The binder, a 94-residue helical miniprotein, covers a surface of short strands and loops on the spider-venom peptide Pi-hexatoxin-Hi1a, where aromatic and aliphatic side chains lie among several basic ones. All structures and outcomes here are computed, and none has been checked by experiment.

Target: NECIRKWLSCVDRKNDCCEGLECYKRRHSFEVCVPIPGFCLVKWKQCDGRERDCCAGLECWKRSGNKSSVCAPIT

Starting design: MEFKDILELFRSPGMDPAEVQRLFFDYFQNLAHSISEEQRDRLGRIWMNIMIGLYDLDEMKSSGKVSKAMIERWESMIDNKFEEFERLLEKFLN

Co-folded model of the target and the binder:
């Protein structure tokens, strides 16, 4: 059986996400294979040059002034 | 159901974030089987952030403790992400 690739449903197959991914579950909503921390940039980590690498639920946010960008919650 | 139908539903009066989330989940899971891994990765990141945004929006509206102004800002943020998804989708399908 092939492992479940990134962004695909892992309902009833929680342990079947490919290496570097985990089955993300938001309380009684949806279950999707997403990058594990260590395979994506965690909250507040600098993301200049890696704007697409923030973990799920985060986006690369440019701070005011000449400060570098960081992975921030999608607020 | 097509992407434009989902976006129209999100923008409609009385929009139910949970319904939009369910429809957009099904839409993307079906789309993901017909596009390349690179396309899926780029669209999927935006898709996932929209999905999380819709979940949080549903909680905000259901709680009754979040101001109308904050809800509207959250909806605007999600709308912007839907537009980003649409622009990228059009590039991949054209």

Substitutions are always in the binder. Each mutant is built from, and compared with, the best design so far, called the reference.

Problem: What happens with Glu37 to Lys, Arg40 to Lys and Gly53 to Lys, all in helix 3?

Solution: The modelled interaction gets much weaker. The mutant cannot be placed reliably, so only the old contacts are known. Glu37 forms a salt bridge with target Arg5, and Arg40 already sits near that same positive charge. Adding lysines plausibly turns attraction into repulsion.

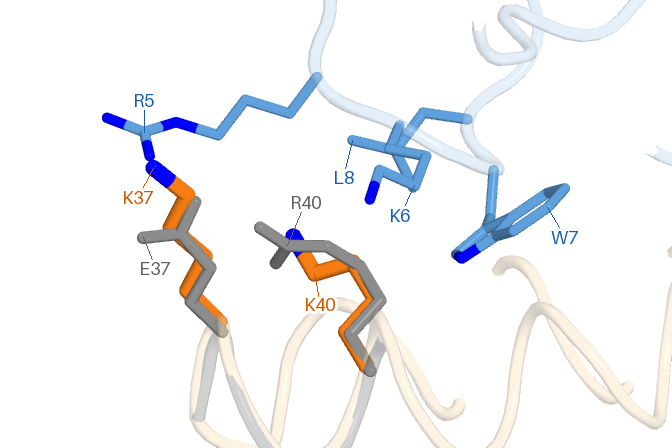
Arg40 to Lys and Glu37 to Lys, overlaid on the earlier pose near target Arg5 and Leu8, with old side chains gray, new ones orange and target residues blue. These views use one predicted model apiece and draw its polar contacts as dashes; the text follows the consensus of the predictions, so the two can differ.

Problem: How does the design fare with Asn49 to Ala, Ile52 to Asn and Tyr55 to Ser?

Solution: These are predicted to be very harmful, and no dependable pose emerges. In the reference, Asn49 hydrogen-bonds to the target backbone at Gly57 and Leu58, Ile52 rests on target Ala56 and Ile74, and Tyr55 on target Arg26 and Ser29. Smaller or more polar replacements could undo several supports at once.

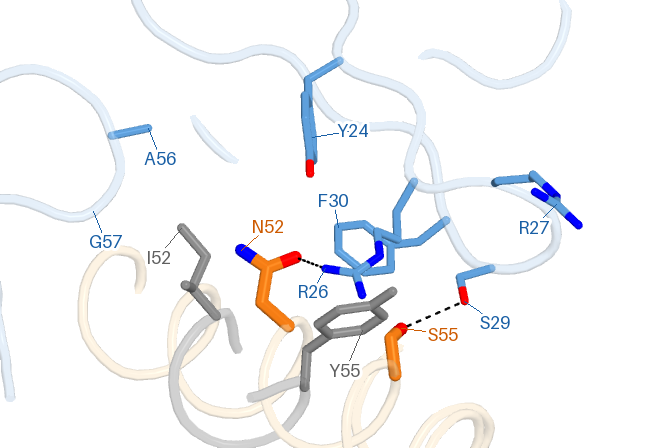
Ile52 to Asn and Tyr55 to Ser, with target Arg26, Ser29 and Ala56.

Problem: What about Gln21 to Lys and Phe28 to Asp in helix 2, with Asp56 to Ser in helix 3?

Solution: Predicted binding falls sharply, leaving the pose uncertain. The original residues provide a hydrogen bond to target Ser29, aromatic packing against target Trp7 and a salt bridge to target Arg26, respectively. Any of these could matter.

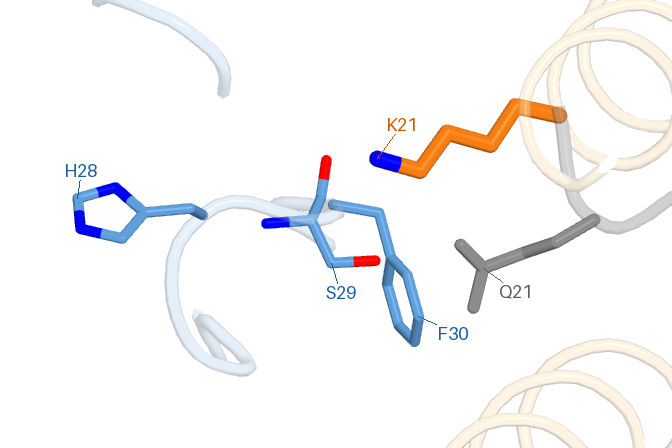
Gln21 to Lys, overlaid on the earlier pose beside target His28, Ser29 and Phe30.

Problem: What follows from Gly44 to Lys, Ile52 to Gln and Tyr55 to Phe?

Solution: The set is predicted to be strongly deleterious, with no trustworthy placement. Gly44 grazes target Trp7, where a long side chain may not fit, and position 52 again trades hydrophobic packing for an amide. Neither explanation is tested alone.

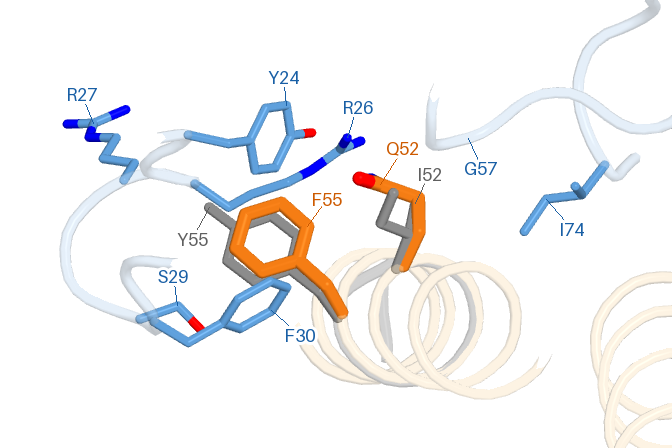
Tyr55 to Phe and Ile52 to Gln, overlaid on the earlier pose near target Arg26, Ser29 and Ile74.

Problem: What does Tyr55 to Ser do by itself?

Solution: It is predicted to be neutral, and the starting design remains the reference. The ring's packing against target Arg26 and Ser29 gives way to glancing contact with target Arg26 and Phe30. The ring seems dispensable, which shifts suspicion for the earlier loss toward Asn49 to Ala and Ile52 to Asn.

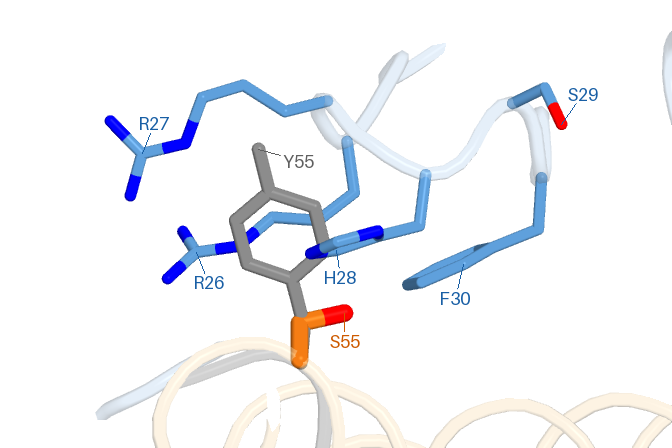
Tyr55 to Ser beside the target loop from Arg26 to Phe30.

Problem: How do Ala18 to Phe, Met48 to Phe and Asp58 to Met affect the complex?

Solution: The modelled interaction gets stronger, and this mutant becomes the reference. Met48 lies against target Trp7, Tyr24, Phe30, Val32, Val34 and Ala56; phenylalanine keeps these partners and reaches target Gly57. A rigid ring may fill this hydrophobic patch better. Positions 18 and 58 make no lasting target contact, so Phe48 is the likeliest cause, though it is not isolated.

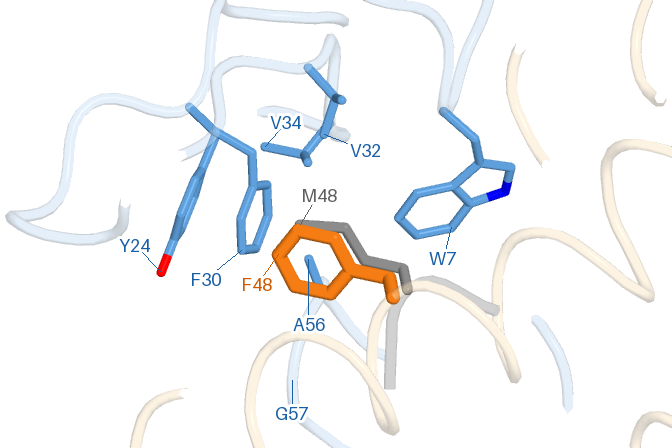
Met48 to Phe among target Trp7, Tyr24, Phe30, Val32 and Val34.

Problem: What is the effect of Trp47 to Gln, Asn49 to Ala and Glu59 to Asp?

Solution: They are predicted to diminish binding greatly. Position 47 loses its packing on target Val32. Ala49 still touches target Ile74, but its methyl group cannot keep the hydrogen bond to the backbone of target Gly57. Position 59 loses a salt bridge to target Arg27.

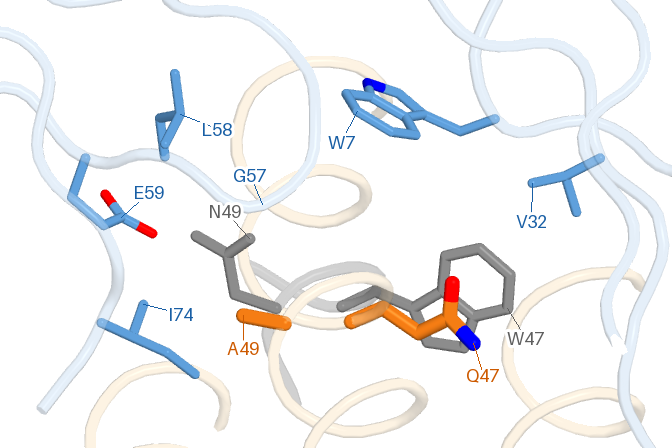
Asn49 to Ala and Trp47 to Gln, with target Val32, Gly57 and Ile74.

Problem: How does Gln29 to His, in helix 2, turn out?

Solution: It is predicted to be harmful. Glutamine hydrogen-bonds to the target backbone at Trp7 and Ser9. Histidine preserves the packing against target Leu8 and Ser9 but loses the bond to Trp7, suggesting that a flexible amide suits this strand better than a ring.

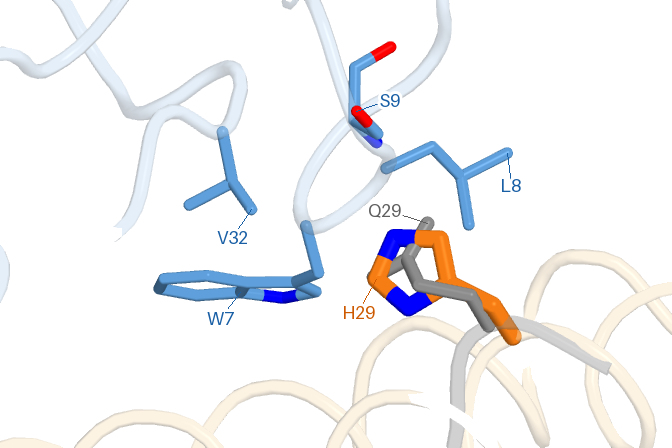
Gln29 to His beside target Trp7, Leu8 and Ser9.

Problem: What does Glu59 to Asp do alone?

Solution: The prediction is essentially unchanged, so the reference stays. The shorter acid no longer reaches target Arg27, at little apparent cost. The large loss seen with Trp47 to Gln and Asn49 to Ala therefore probably comes from one or both of those.

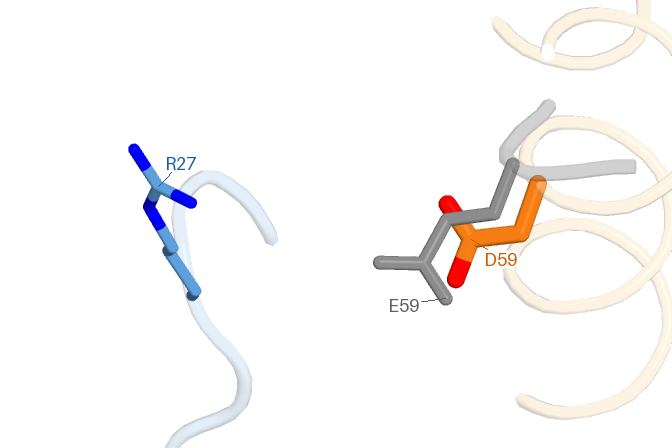
Glu59 to Asp near target Arg27.

Problem: What results from Phe18 to Leu, Arg40 to Ser and Gly44 to Asp?

Solution: The modelled interaction becomes far weaker, and the binder finds no reliable position. Phe18 has no steady partner on the target, while Arg40 leans on target Arg5 and Leu8. Crowding a charged group against target Trp7 at position 44 is a plausible culprit.

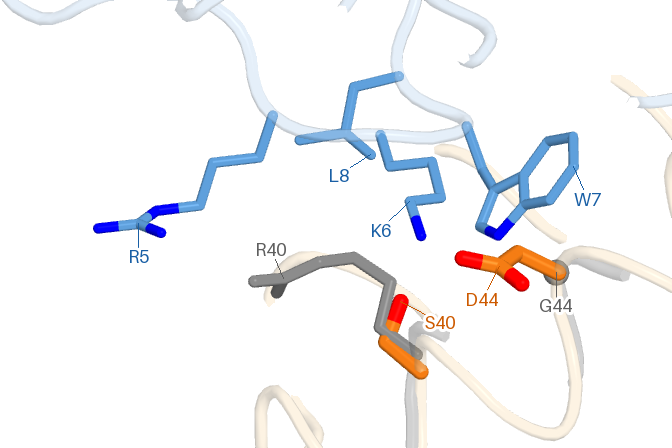
Arg40 to Ser and Gly44 to Asp, overlaid on the earlier pose near target Arg5, Trp7 and Leu8.

Problem: How do Phe28 to His, Arg40 to Val and Tyr55 to Trp compare?

Solution: Together they are predicted to be harmless but no better, and are not kept. Trp55 extends the old contact with target Arg27 and His28 to Arg26 and Phe30, and Val40 removes a positive charge near target Arg5. However, His28 of the binder only brushes target Trp7, and binder Glu37 and Glu59 lose their salt bridges. Gains and losses may cancel.

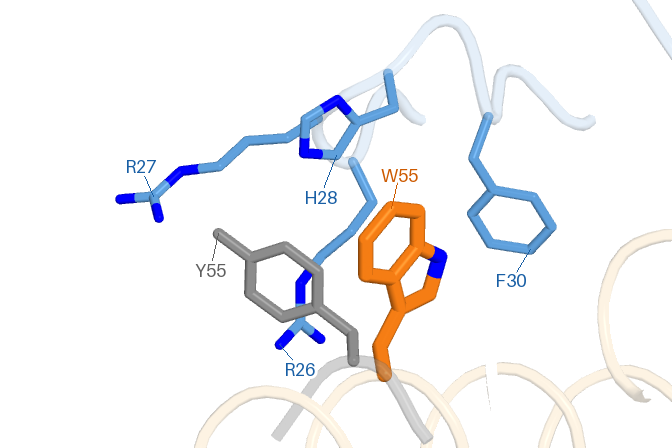
Tyr55 to Trp with target Arg26, Arg27, His28 and Phe30.

Problem: What happens with Gly53 to Leu?

Solution: It is predicted to boost binding and is carried forward. Glycine hardly reaches target Ile74, whereas leucine settles against it. Burying that hydrophobic surface probably helps, and leucine also favors a helix more than glycine does.

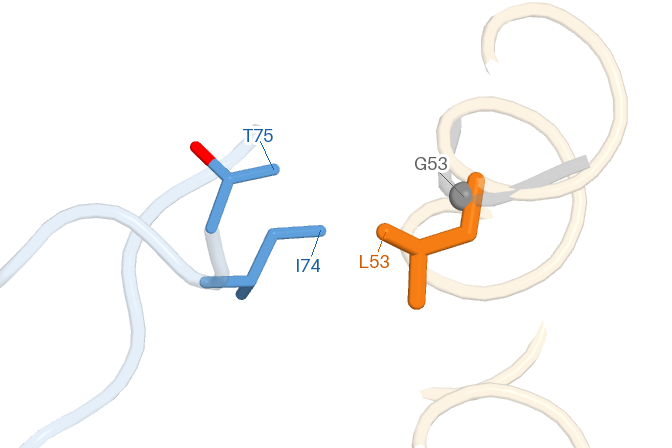
Gly53 to Leu beside target Ile74 and Thr75.

Problem: What comes of Gln21 to Asn, Arg40 to Gln and Glu59 to Asp?

Solution: The combination is predicted to be beneficial and becomes the reference. Gln40 keeps the packing on target Leu8, removes the like charge near target Arg5 and hydrogen-bonds to the backbone of target Lys6. Asp59 now pairs with target Arg26 as well as Arg27, while Asn21 gives up contact with target Phe30. Better charge matching is a reasonable explanation, but no single substitution can take the credit.

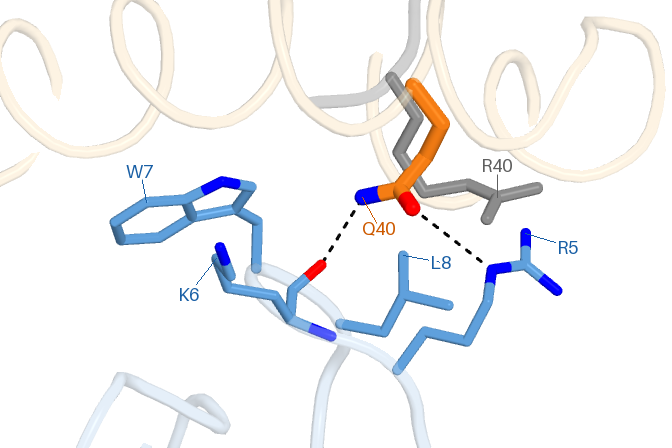
Arg40 to Gln with target Arg5, Lys6 and Leu8.

Problem: What do Gly44 to Asn, Phe48 to Gln and Leu53 to Gln do?

Solution: Predicted binding drops steeply, and the pose is unresolved. Amides replace the ring on the target's hydrophobic patch and the leucine against target Ile74, while another enters the space by target Trp7. These largely nonpolar surfaces probably offer them poor compensation for leaving water.

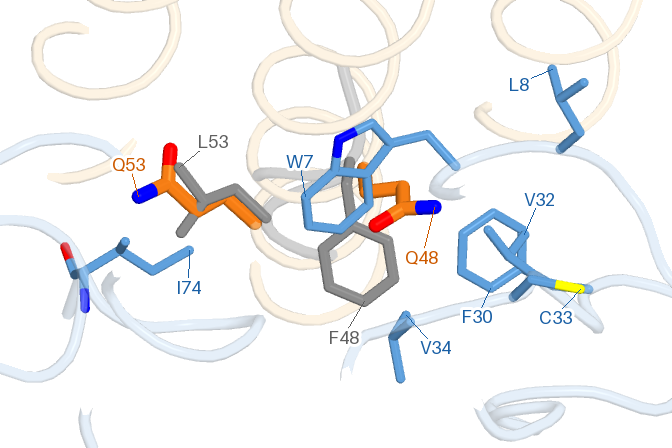
Phe48 to Gln and Leu53 to Gln, overlaid on the earlier pose near target Trp7, Val32, Val34 and Ile74.

Problem: What does Tyr55 to Ser do in the present reference?

Solution: Here the modelled interaction gets stronger, and the substitution is kept. Tyrosine lies against target Arg26, Arg27 and Phe30; serine hydrogen-bonds to Arg26 and the backbone of Arg27. Binder Asn21 also gains hydrogen bonds to target Ser29 and the backbone of target His28. Since this substitution is neutral in the starting design, the intervening changes presumably let the loop make use of a small hydroxyl side chain.

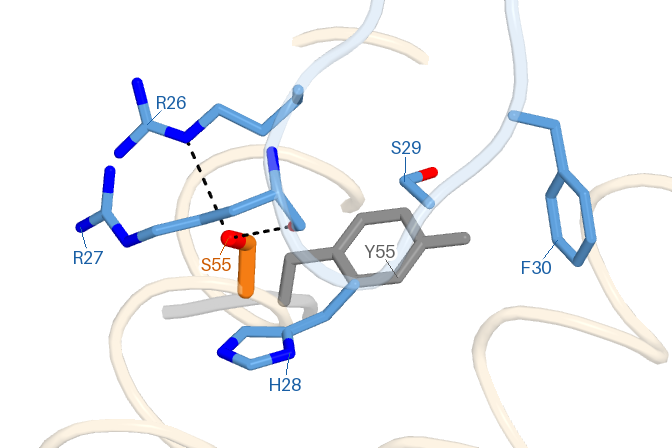
Tyr55 to Ser with target Arg26, Arg27, His28 and Ser29.

Problem: What is the outcome of Phe48 to Lys?

Solution: It is predicted to be severely deleterious, leaving no credible pose. The ring sits among target Trp7, Tyr24, Val32, Val34 and Ala56, where lysine would have to bury an unpaired charge. As a lone substitution, this is direct support for keeping position 48 hydrophobic.

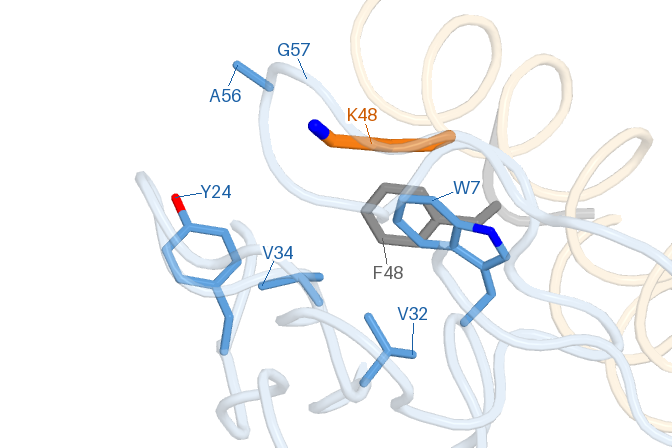
Phe48 to Lys among target Trp7, Tyr24, Val32 and Val34.

Problem: How do Ile52 to Asn, Ser55 to Asp and Met58 to Leu fare?

Solution: They are predicted to diminish binding substantially. Asn52 hydrogen-bonds to target Arg26, Asp55 forms a salt bridge with it, and Leu58 keeps the contact with target His28. Yet position 52 leaves target Ile74, and binder Asn21 loses its hydrogen bonds. The new polar contacts apparently cannot repay these losses.

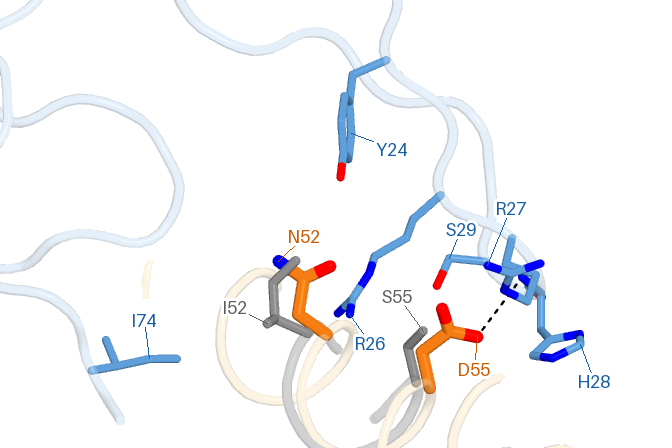
Ser55 to Asp and Ile52 to Asn, with target Arg26, His28 and Ile74.

Problem: What does Arg22 to Met, in helix 2, change?

Solution: It is predicted to be neutral and is not adopted. Both side chains lie against target Phe30, so the contact may need only a long aliphatic stretch.

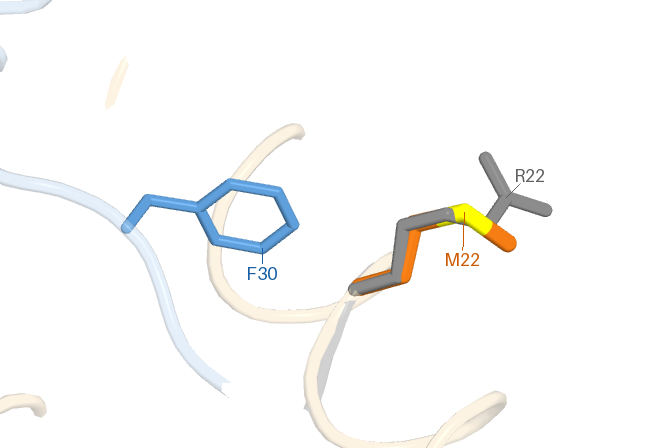
Arg22 to Met beside target Phe30.

The best design overall carries Ala18 to Phe, Gln21 to Asn, Arg40 to Gln, Met48 to Phe, Gly53 to Leu, Tyr55 to Ser, Asp58 to Met and Glu59 to Asp. Its modelled interaction is far stronger than the starting design's, and its interface is predicted with confidence.

Final design: MEFKDILELFRSPGMDPFEVNRLFFDYFQNLAHSISEEQQDRLGRIWFNIMILLSDLMDMKSSGKVSKAMIERWESMIDNKFEEFERLLEKFLN

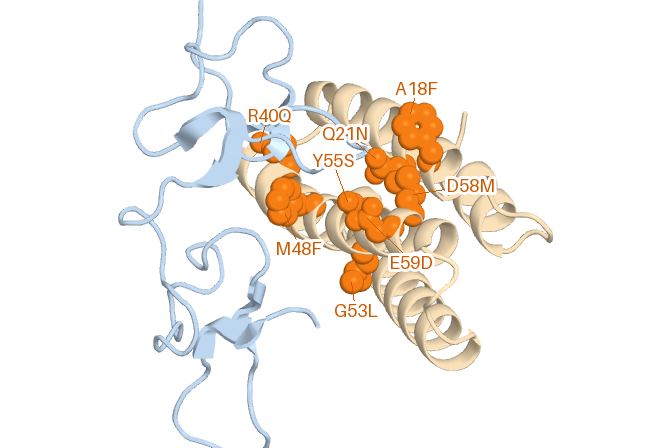
The final complex, with the target pale blue, the binder pale orange and side chains that differ from the start as orange spheres.

The predictions favor a hydrophobic center: phenylalanine at binder position 48 on the patch around target Trp7, Tyr24, Val32 and Val34, and leucine at 53 against target Ile74. They also favor retaining the binder's Trp47, Asn49, Ile52 and the small Gly44, although these are only ever changed alongside other residues.

Around that center, the favored side chains are polar. Binder Gln29 and Gln40 bond to the target backbone between Lys6 and Ser9, and binder Asp41 pairs with target Lys6 and Arg52. Binder Ser55, Asp56 and Asp59 engage target Arg26 and Arg27. The models argue against charge at position 48 and histidine at 29 and, less directly, against polar replacements at 52 and 53, larger residues at 44 and added positive charge facing target Arg5.